# A minibinder for a hydrogenase maturation protease

The target, a hydrogenase maturation protease from the PVC group of bacteria (possibly one domain of it): MTSVGKVLLIGFGNPGRLDDGLGPALAEIFEEKSFPGLTIDSNYQLSVEDAASVAENDIVIFADASINGTEPFSFQKLTPKASLTFSTHSIEPDNVLGLAHELFKTKTQGYILGIRGYDFNEFGQYLSEKAKNNLKDAVIFLEQTLTTNNFKEIN

The starting binder, 68 residues long: MTKYELVKADLEEAIRAYGANPNVYASPIKRRAPMLLIRWYLENVEKGKAENDKEVVAALKKMLKELS

The site on the target includes a helical stretch from V48 to E56, a strand from T39 to N43, helix residues L99 and E102 to F104, and loop residues such as F86, T88 and K105. The binder meets it mainly with helices 1 and 3.

All structures and binding effects here are computed by a model, and none is measured. Each mutant is made from, and compared with, the current lead: the best design up to that point.

## Helix 3 and the N-terminus

Q: What follows from pairing M1I, at the binder's N-terminus, with W40F in helix 3?

A: The pair is predicted to impair binding. M1 only grazes target T85 and F86, while W40 rests on L103 and F104 and hydrogen-bonds to the L103 backbone. Phenylalanine cannot donate that bond, but the mutant has no reliable pose, and the two effects cannot be separated.

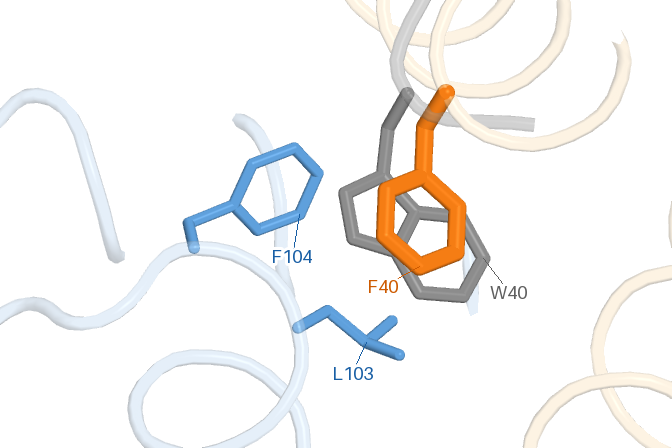
W40F beside target L103 and F104, with the old side chain gray, the new one orange and target residues blue. Here and below, any dashes link polar atoms that lie close in one sampled model; only those that persist from model to model count as bonds in the text.

Q: How does the binder fare with R32E in helix 3?

A: It is predicted to bind worse. R32 lies against target E56 and forms a salt bridge with it. No dependable pose emerges for the mutant, plausibly because glutamate turns that attraction into repulsion.

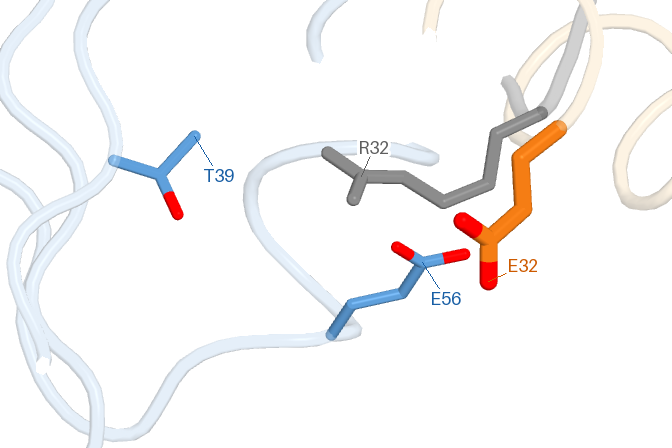
R32E laid onto the earlier pose, with target T39 and E56.

Q: What if the binder's W40F is combined with M1A?

A: This combination is predicted to be damaging, and the model cannot place it with confidence. Both mutants carrying W40F lose the group that bonds to the target's L103 backbone, which makes it a suspect, though both also change M1.

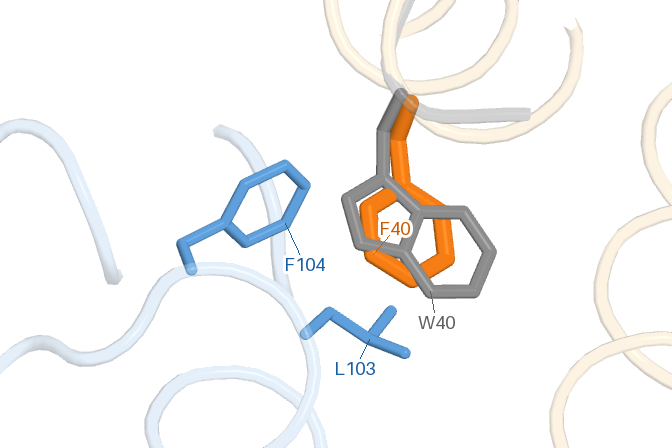
W40F laid onto the earlier pose, with target L103 and F104.

Q: What does L36K do in the binder's helix 3?

A: It is predicted to improve binding greatly, and the mutant becomes the current lead. Like leucine, lysine touches target A52, E56 and F104, but it adds a salt bridge to E56. Its long hydrocarbon stem and charged tip seem to suit a spot where nonpolar surface borders an acid. Binder D10 also gains contact with target E49, and binder A33 with S53.

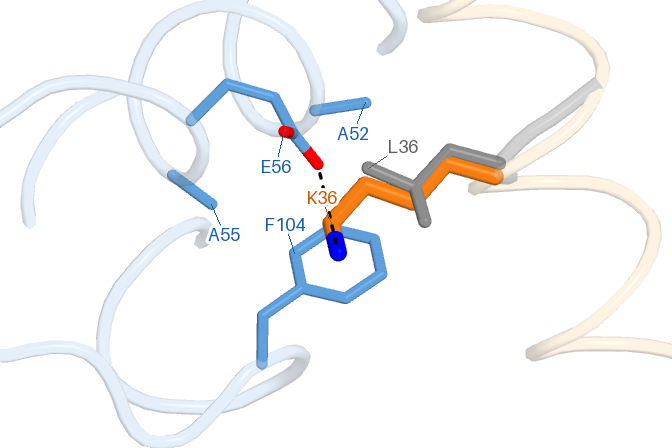
L36K among target A52, A55, E56 and F104.

## Around target V48, E49 and A52

Q: What is the effect of D10L in the binder's helix 1?

A: The swap is predicted to be highly damaging. D10 touches target V48 and E49, placing two negative charges close together. Leucine removes that repulsion, yet no reliable pose results. A bulky nonpolar group may fit poorly beside E49.

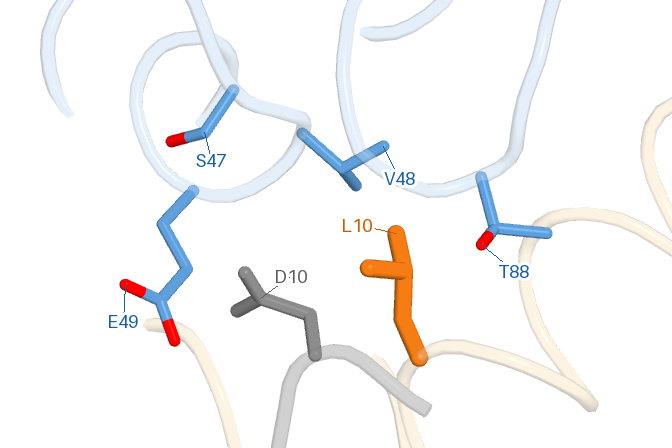
D10L near target S47, V48, E49 and T88.

Q: How does A33F, in the binder's helix 3, turn out?

A: The mutant is predicted to bind much worse. A33 sits against target A52 and S53, and with phenylalanine there the model finds no convincing pose. The helices probably approach too closely to admit a ring.

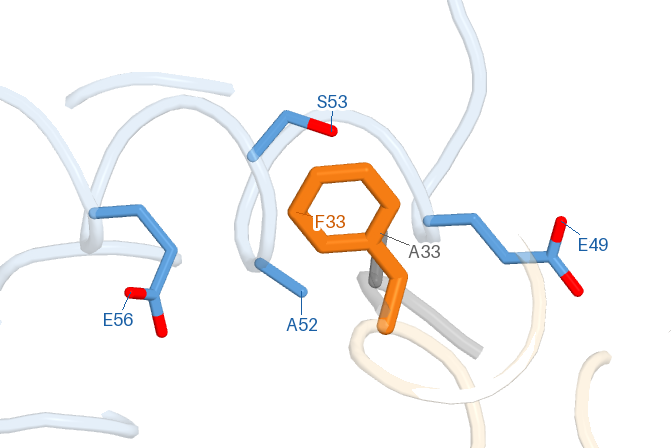
A33F with target E49, A52, S53 and E56.

Q: What happens with L6E in the binder's helix 1?

A: It is predicted to impair binding severely. L6 nestles against target V48, F86 and L99, all hydrophobic. The mutant adopts a different pose in which E6 merely brushes H89, consistent with the cost of burying a charge in that patch.

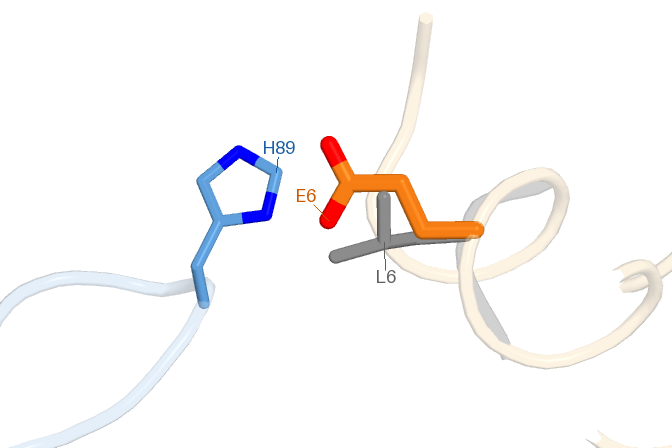
L6E and target H89, with the old binder laid onto the new pose.

## Along helix 3

Q: What comes of the binder swap I29V, which removes one carbon?

A: It is predicted to be advantageous, and the current lead now carries L36K and I29V. Neither side chain at position 29 holds a steady target contact. Elsewhere, binder L6 reaches target T88, binder A33 leaves S53, and binder K3 comes near the like-charged K105. These shifts do not clearly explain the gain.

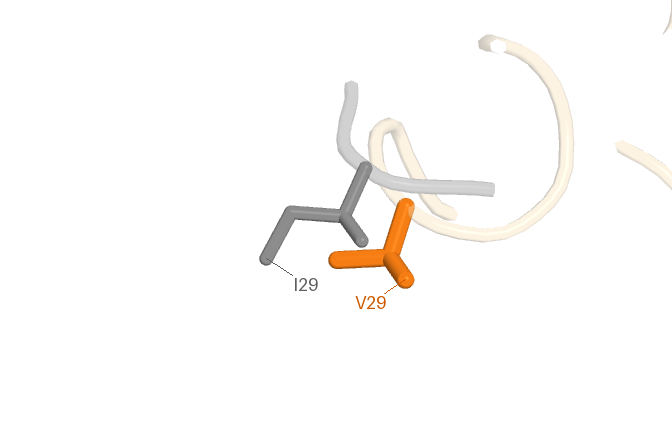
I29V, with no target residue close enough to be drawn.

Q: How does the binder respond to W40M?

A: It is predicted to bind worse. Methionine keeps tryptophan's contacts with target L103 and F104 but loses the backbone hydrogen bond, suggesting that hydrophobic contact is only part of the job. Binder K3 also loses a salt bridge to target E102, and D10 its contact with E49, while binder A33 and L37 pick up E49 and F104 respectively.

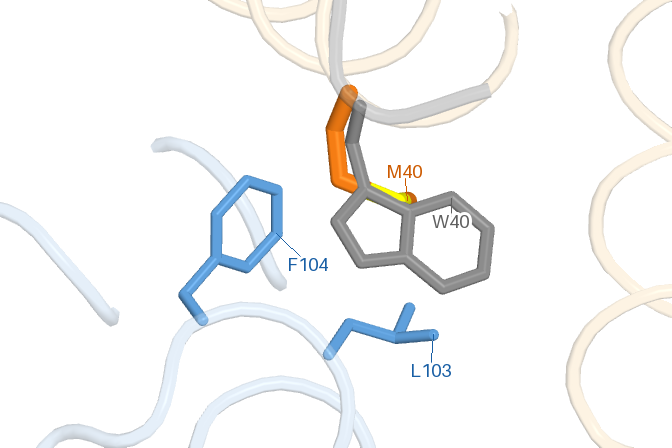
W40M beside target L103 and F104.

Q: What about K36W in the binder's helix 3?

A: This swap is predicted to be very damaging. K36 covers target A52 and F104 while pairing with E56. Tryptophan has no charge to offer and may be too broad for the space, and the mutant has no trustworthy pose.

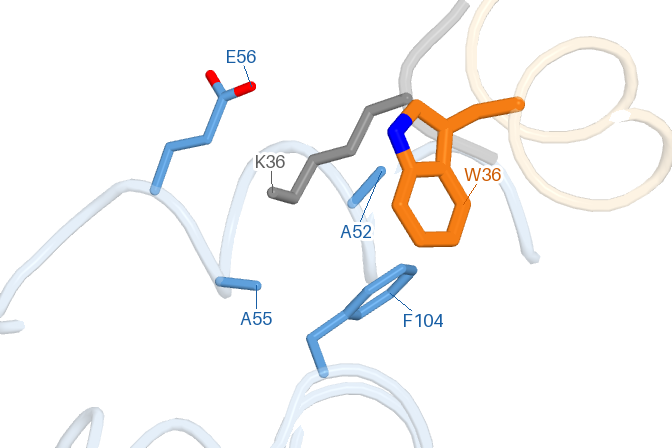
K36W among target A52, A55, E56 and F104.

Q: What do the binder swaps M1F and R32F do together?

A: They are predicted to impair binding. M1 touches target T88 in the current lead, whereas F1 makes no lasting contact, and binder L6 loses T88 too. F32 leans on target E56 but cannot replace arginine's salt bridge. Either swap could be responsible.

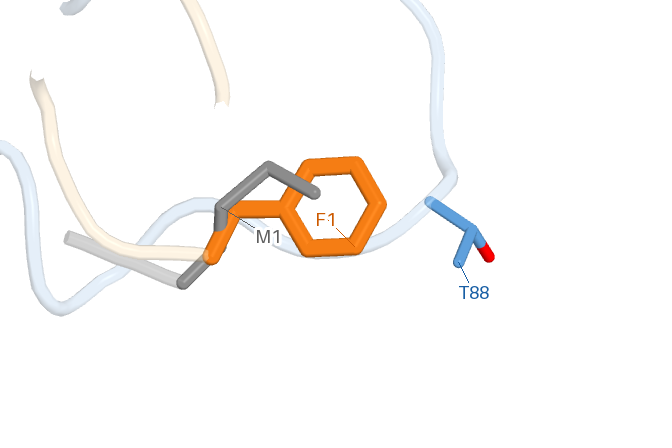
M1F with target T88.

Q: Where does R32Y leave the binder?

A: It is predicted to bind far worse. Tyrosine lies against target E56 and hydrogen-bonds to it, but the salt bridge is gone. Together with R32E and R32F, this suggests that positive charge matters more here than simply reaching E56.

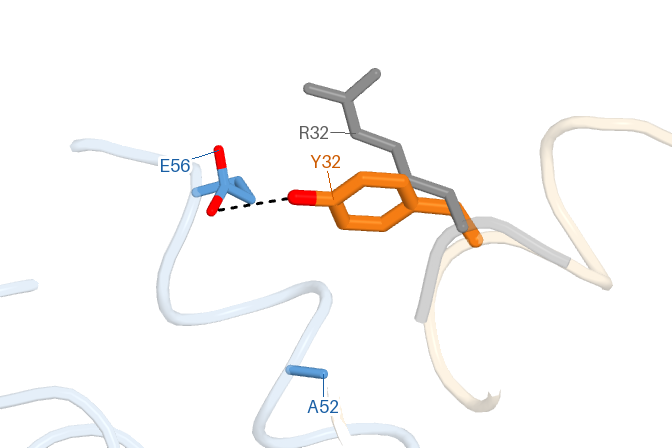
R32Y near target A52 and E56.

## Helices 1 and 3 across the site

Q: What results from reversing a charge in the binder's helix 1 with D10K?

A: The reversal is predicted to be damaging. Lysine keeps the contacts with target V48 and E49 and ends the like-charge pairing, but forms no salt bridge, and binder L6 loses T88. As with D10L, removing the acid is not sufficient, perhaps because both replacements are larger.

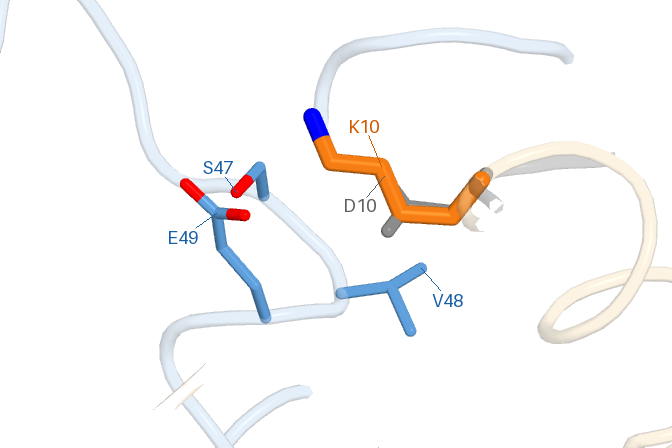
D10K near target S47, V48 and E49.

Q: How does K36N affect the binder?

A: It is predicted to impair binding greatly. Asparagine hydrogen-bonds to target E56 but gives up lysine's salt bridge and its packing against A52, E56 and F104. Binder A33 regains S53, evidently to little benefit. Position 36 appears to need both reach and charge.

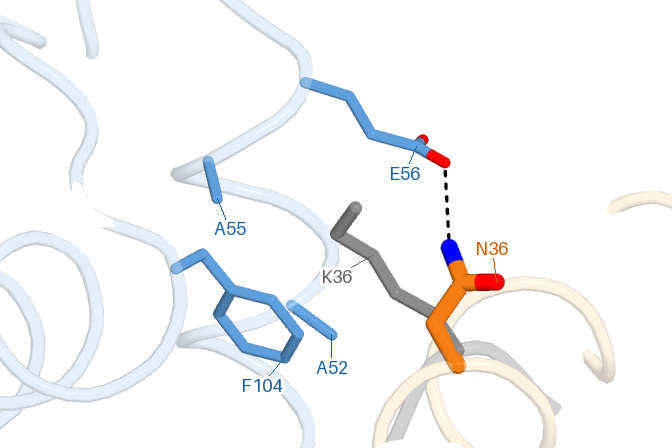
K36N among target A52, A55, E56 and F104.

Q: What does L6E do now that the binder also carries I29V?

A: Again the mutant is predicted to bind much worse. L6 here touches target V48, F86, T88 and L99, while E6 holds no steady contact and the pose changes. The repeat supports a need for nonpolar character at this position.

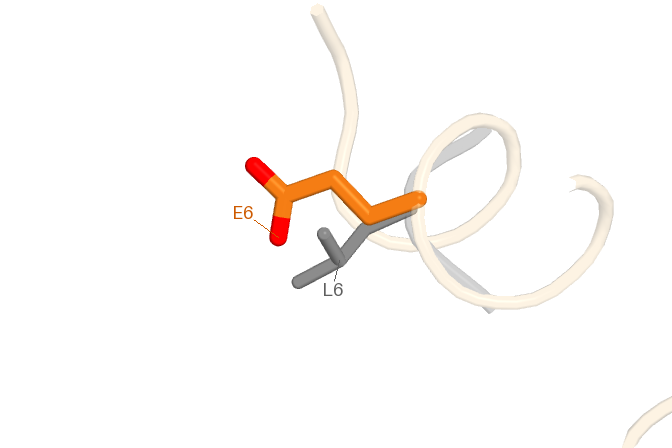
L6E with the old binder laid onto the new pose and no target residue near enough to be drawn.

Q: What is the outcome of R32E with K36Y in the binder's helix 3?

A: The pair is predicted to be highly damaging, and no reliable pose is found. Both original residues form salt bridges to target E56. The swaps remove both positive charges and add a negative one, a likely cause, though their shares are unknown.

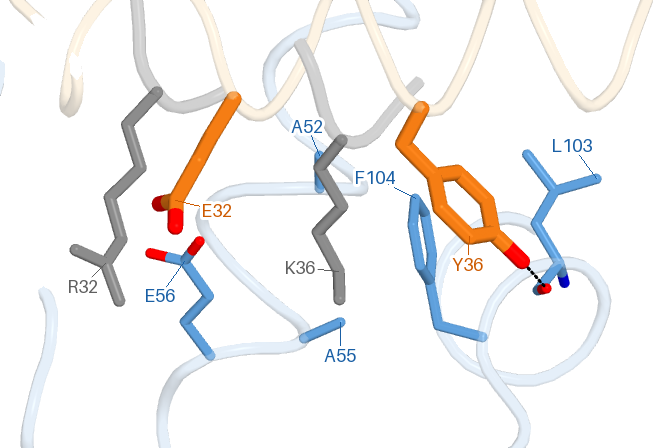
K36Y and R32E with target A52, A55, E56, L103 and F104.

Q: How do K3A, in the binder's helix 1, and W40F perform together?

A: They are predicted to impair binding severely. A3 still touches target E102 and L103, escaping lysine's repulsion with K105 but losing its salt bridge to E102. F40 stays on L103 and F104 without the backbone hydrogen bond. Binder L6 also slips off V48 and L99, while A33 gains E49. Neither swap can be singled out.

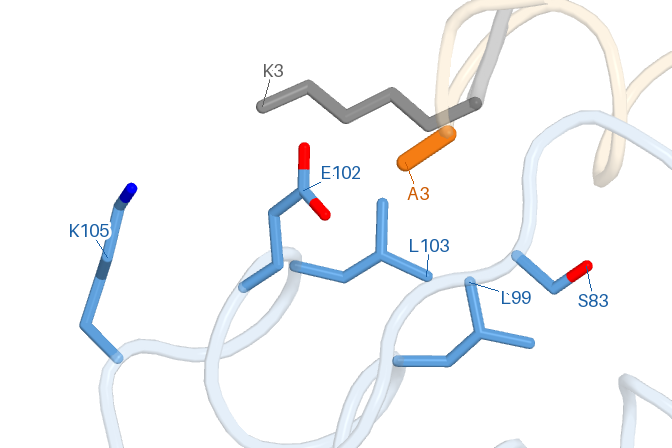
K3A with target S83, L99, E102, L103 and K105.

Q: What happens when the binder takes D10S in helix 1 and P34V in helix 3?

A: The pair is predicted to be strongly advantageous, and both swaps join the current lead. S10 keeps the contact with target V48 without setting a negative charge beside E49. V34 rests against E49, which proline only skims. Binder Y25, in helix 2, now touches and hydrogen-bonds to E49, and binder V29 reaches T39, although L6 loses T88. Better surroundings for E49 may explain the gain, but neither swap is tested alone.

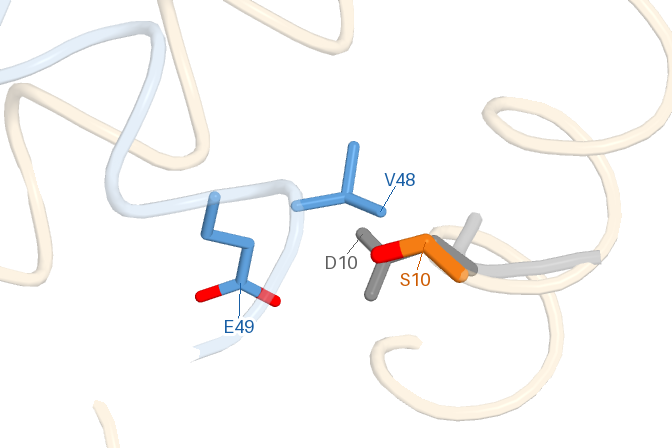
D10S beside target V48 and E49.

Q: What does L37R do in the binder's helix 3?

A: The mutant is predicted to bind far worse. L37 lies against target V48 and E49. Arginine could in principle pair with E49, but the model finds no dependable pose, perhaps because a long, charged group disrupts the packing on V48.

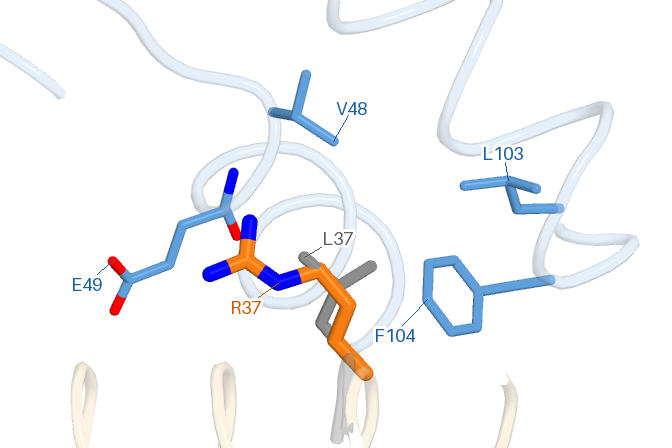
L37R with target V48, E49, L103 and F104.

## What the target wants

The best design overall carries D10S, I29V, P34V and L36K: MTKYELVKASLEEAIRAYGANPNVYASPVKRRAVMKLIRWYLENVEKGKAENDKEVVAALKKMLKELS

Its modelled interface is confident, and it is predicted to bind much better than the starting design.

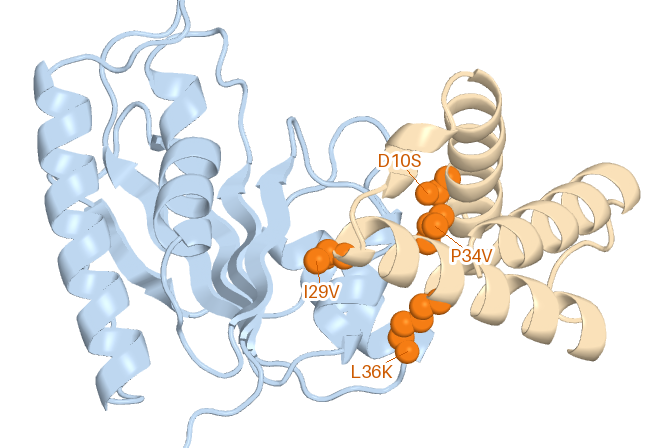
The whole final complex, with the target pale blue, the binder pale orange and the side chains that differ from the start as orange spheres.

The predictions favor nonpolar side chains over the target's hydrophobic surface: binder L6 against V48, F86 and L99, and L37 against V48. They also favor tryptophan at binder position 40, where it both covers target L103 and F104 and bonds to the L103 backbone.

Around target E56, the preference is for long, positive side chains, binder R32 and K36, with the small A33 alongside. Near E49, it is for a small, neutral S10 together with V34, a combination in which binder Y25 supplies a hydrogen bond. Valine is favored over isoleucine at 29, for unclear reasons. Binder K3 and K30 add salt bridges to target E102 and D41, though neither is tested by itself.

The predictions argue against an acid at binder position 6, arginine at 37, bulk at 10 or 33, and smaller substitutes for W40. They also disfavor trading either salt bridge to E56 for a neutral contact, even one that makes a hydrogen bond.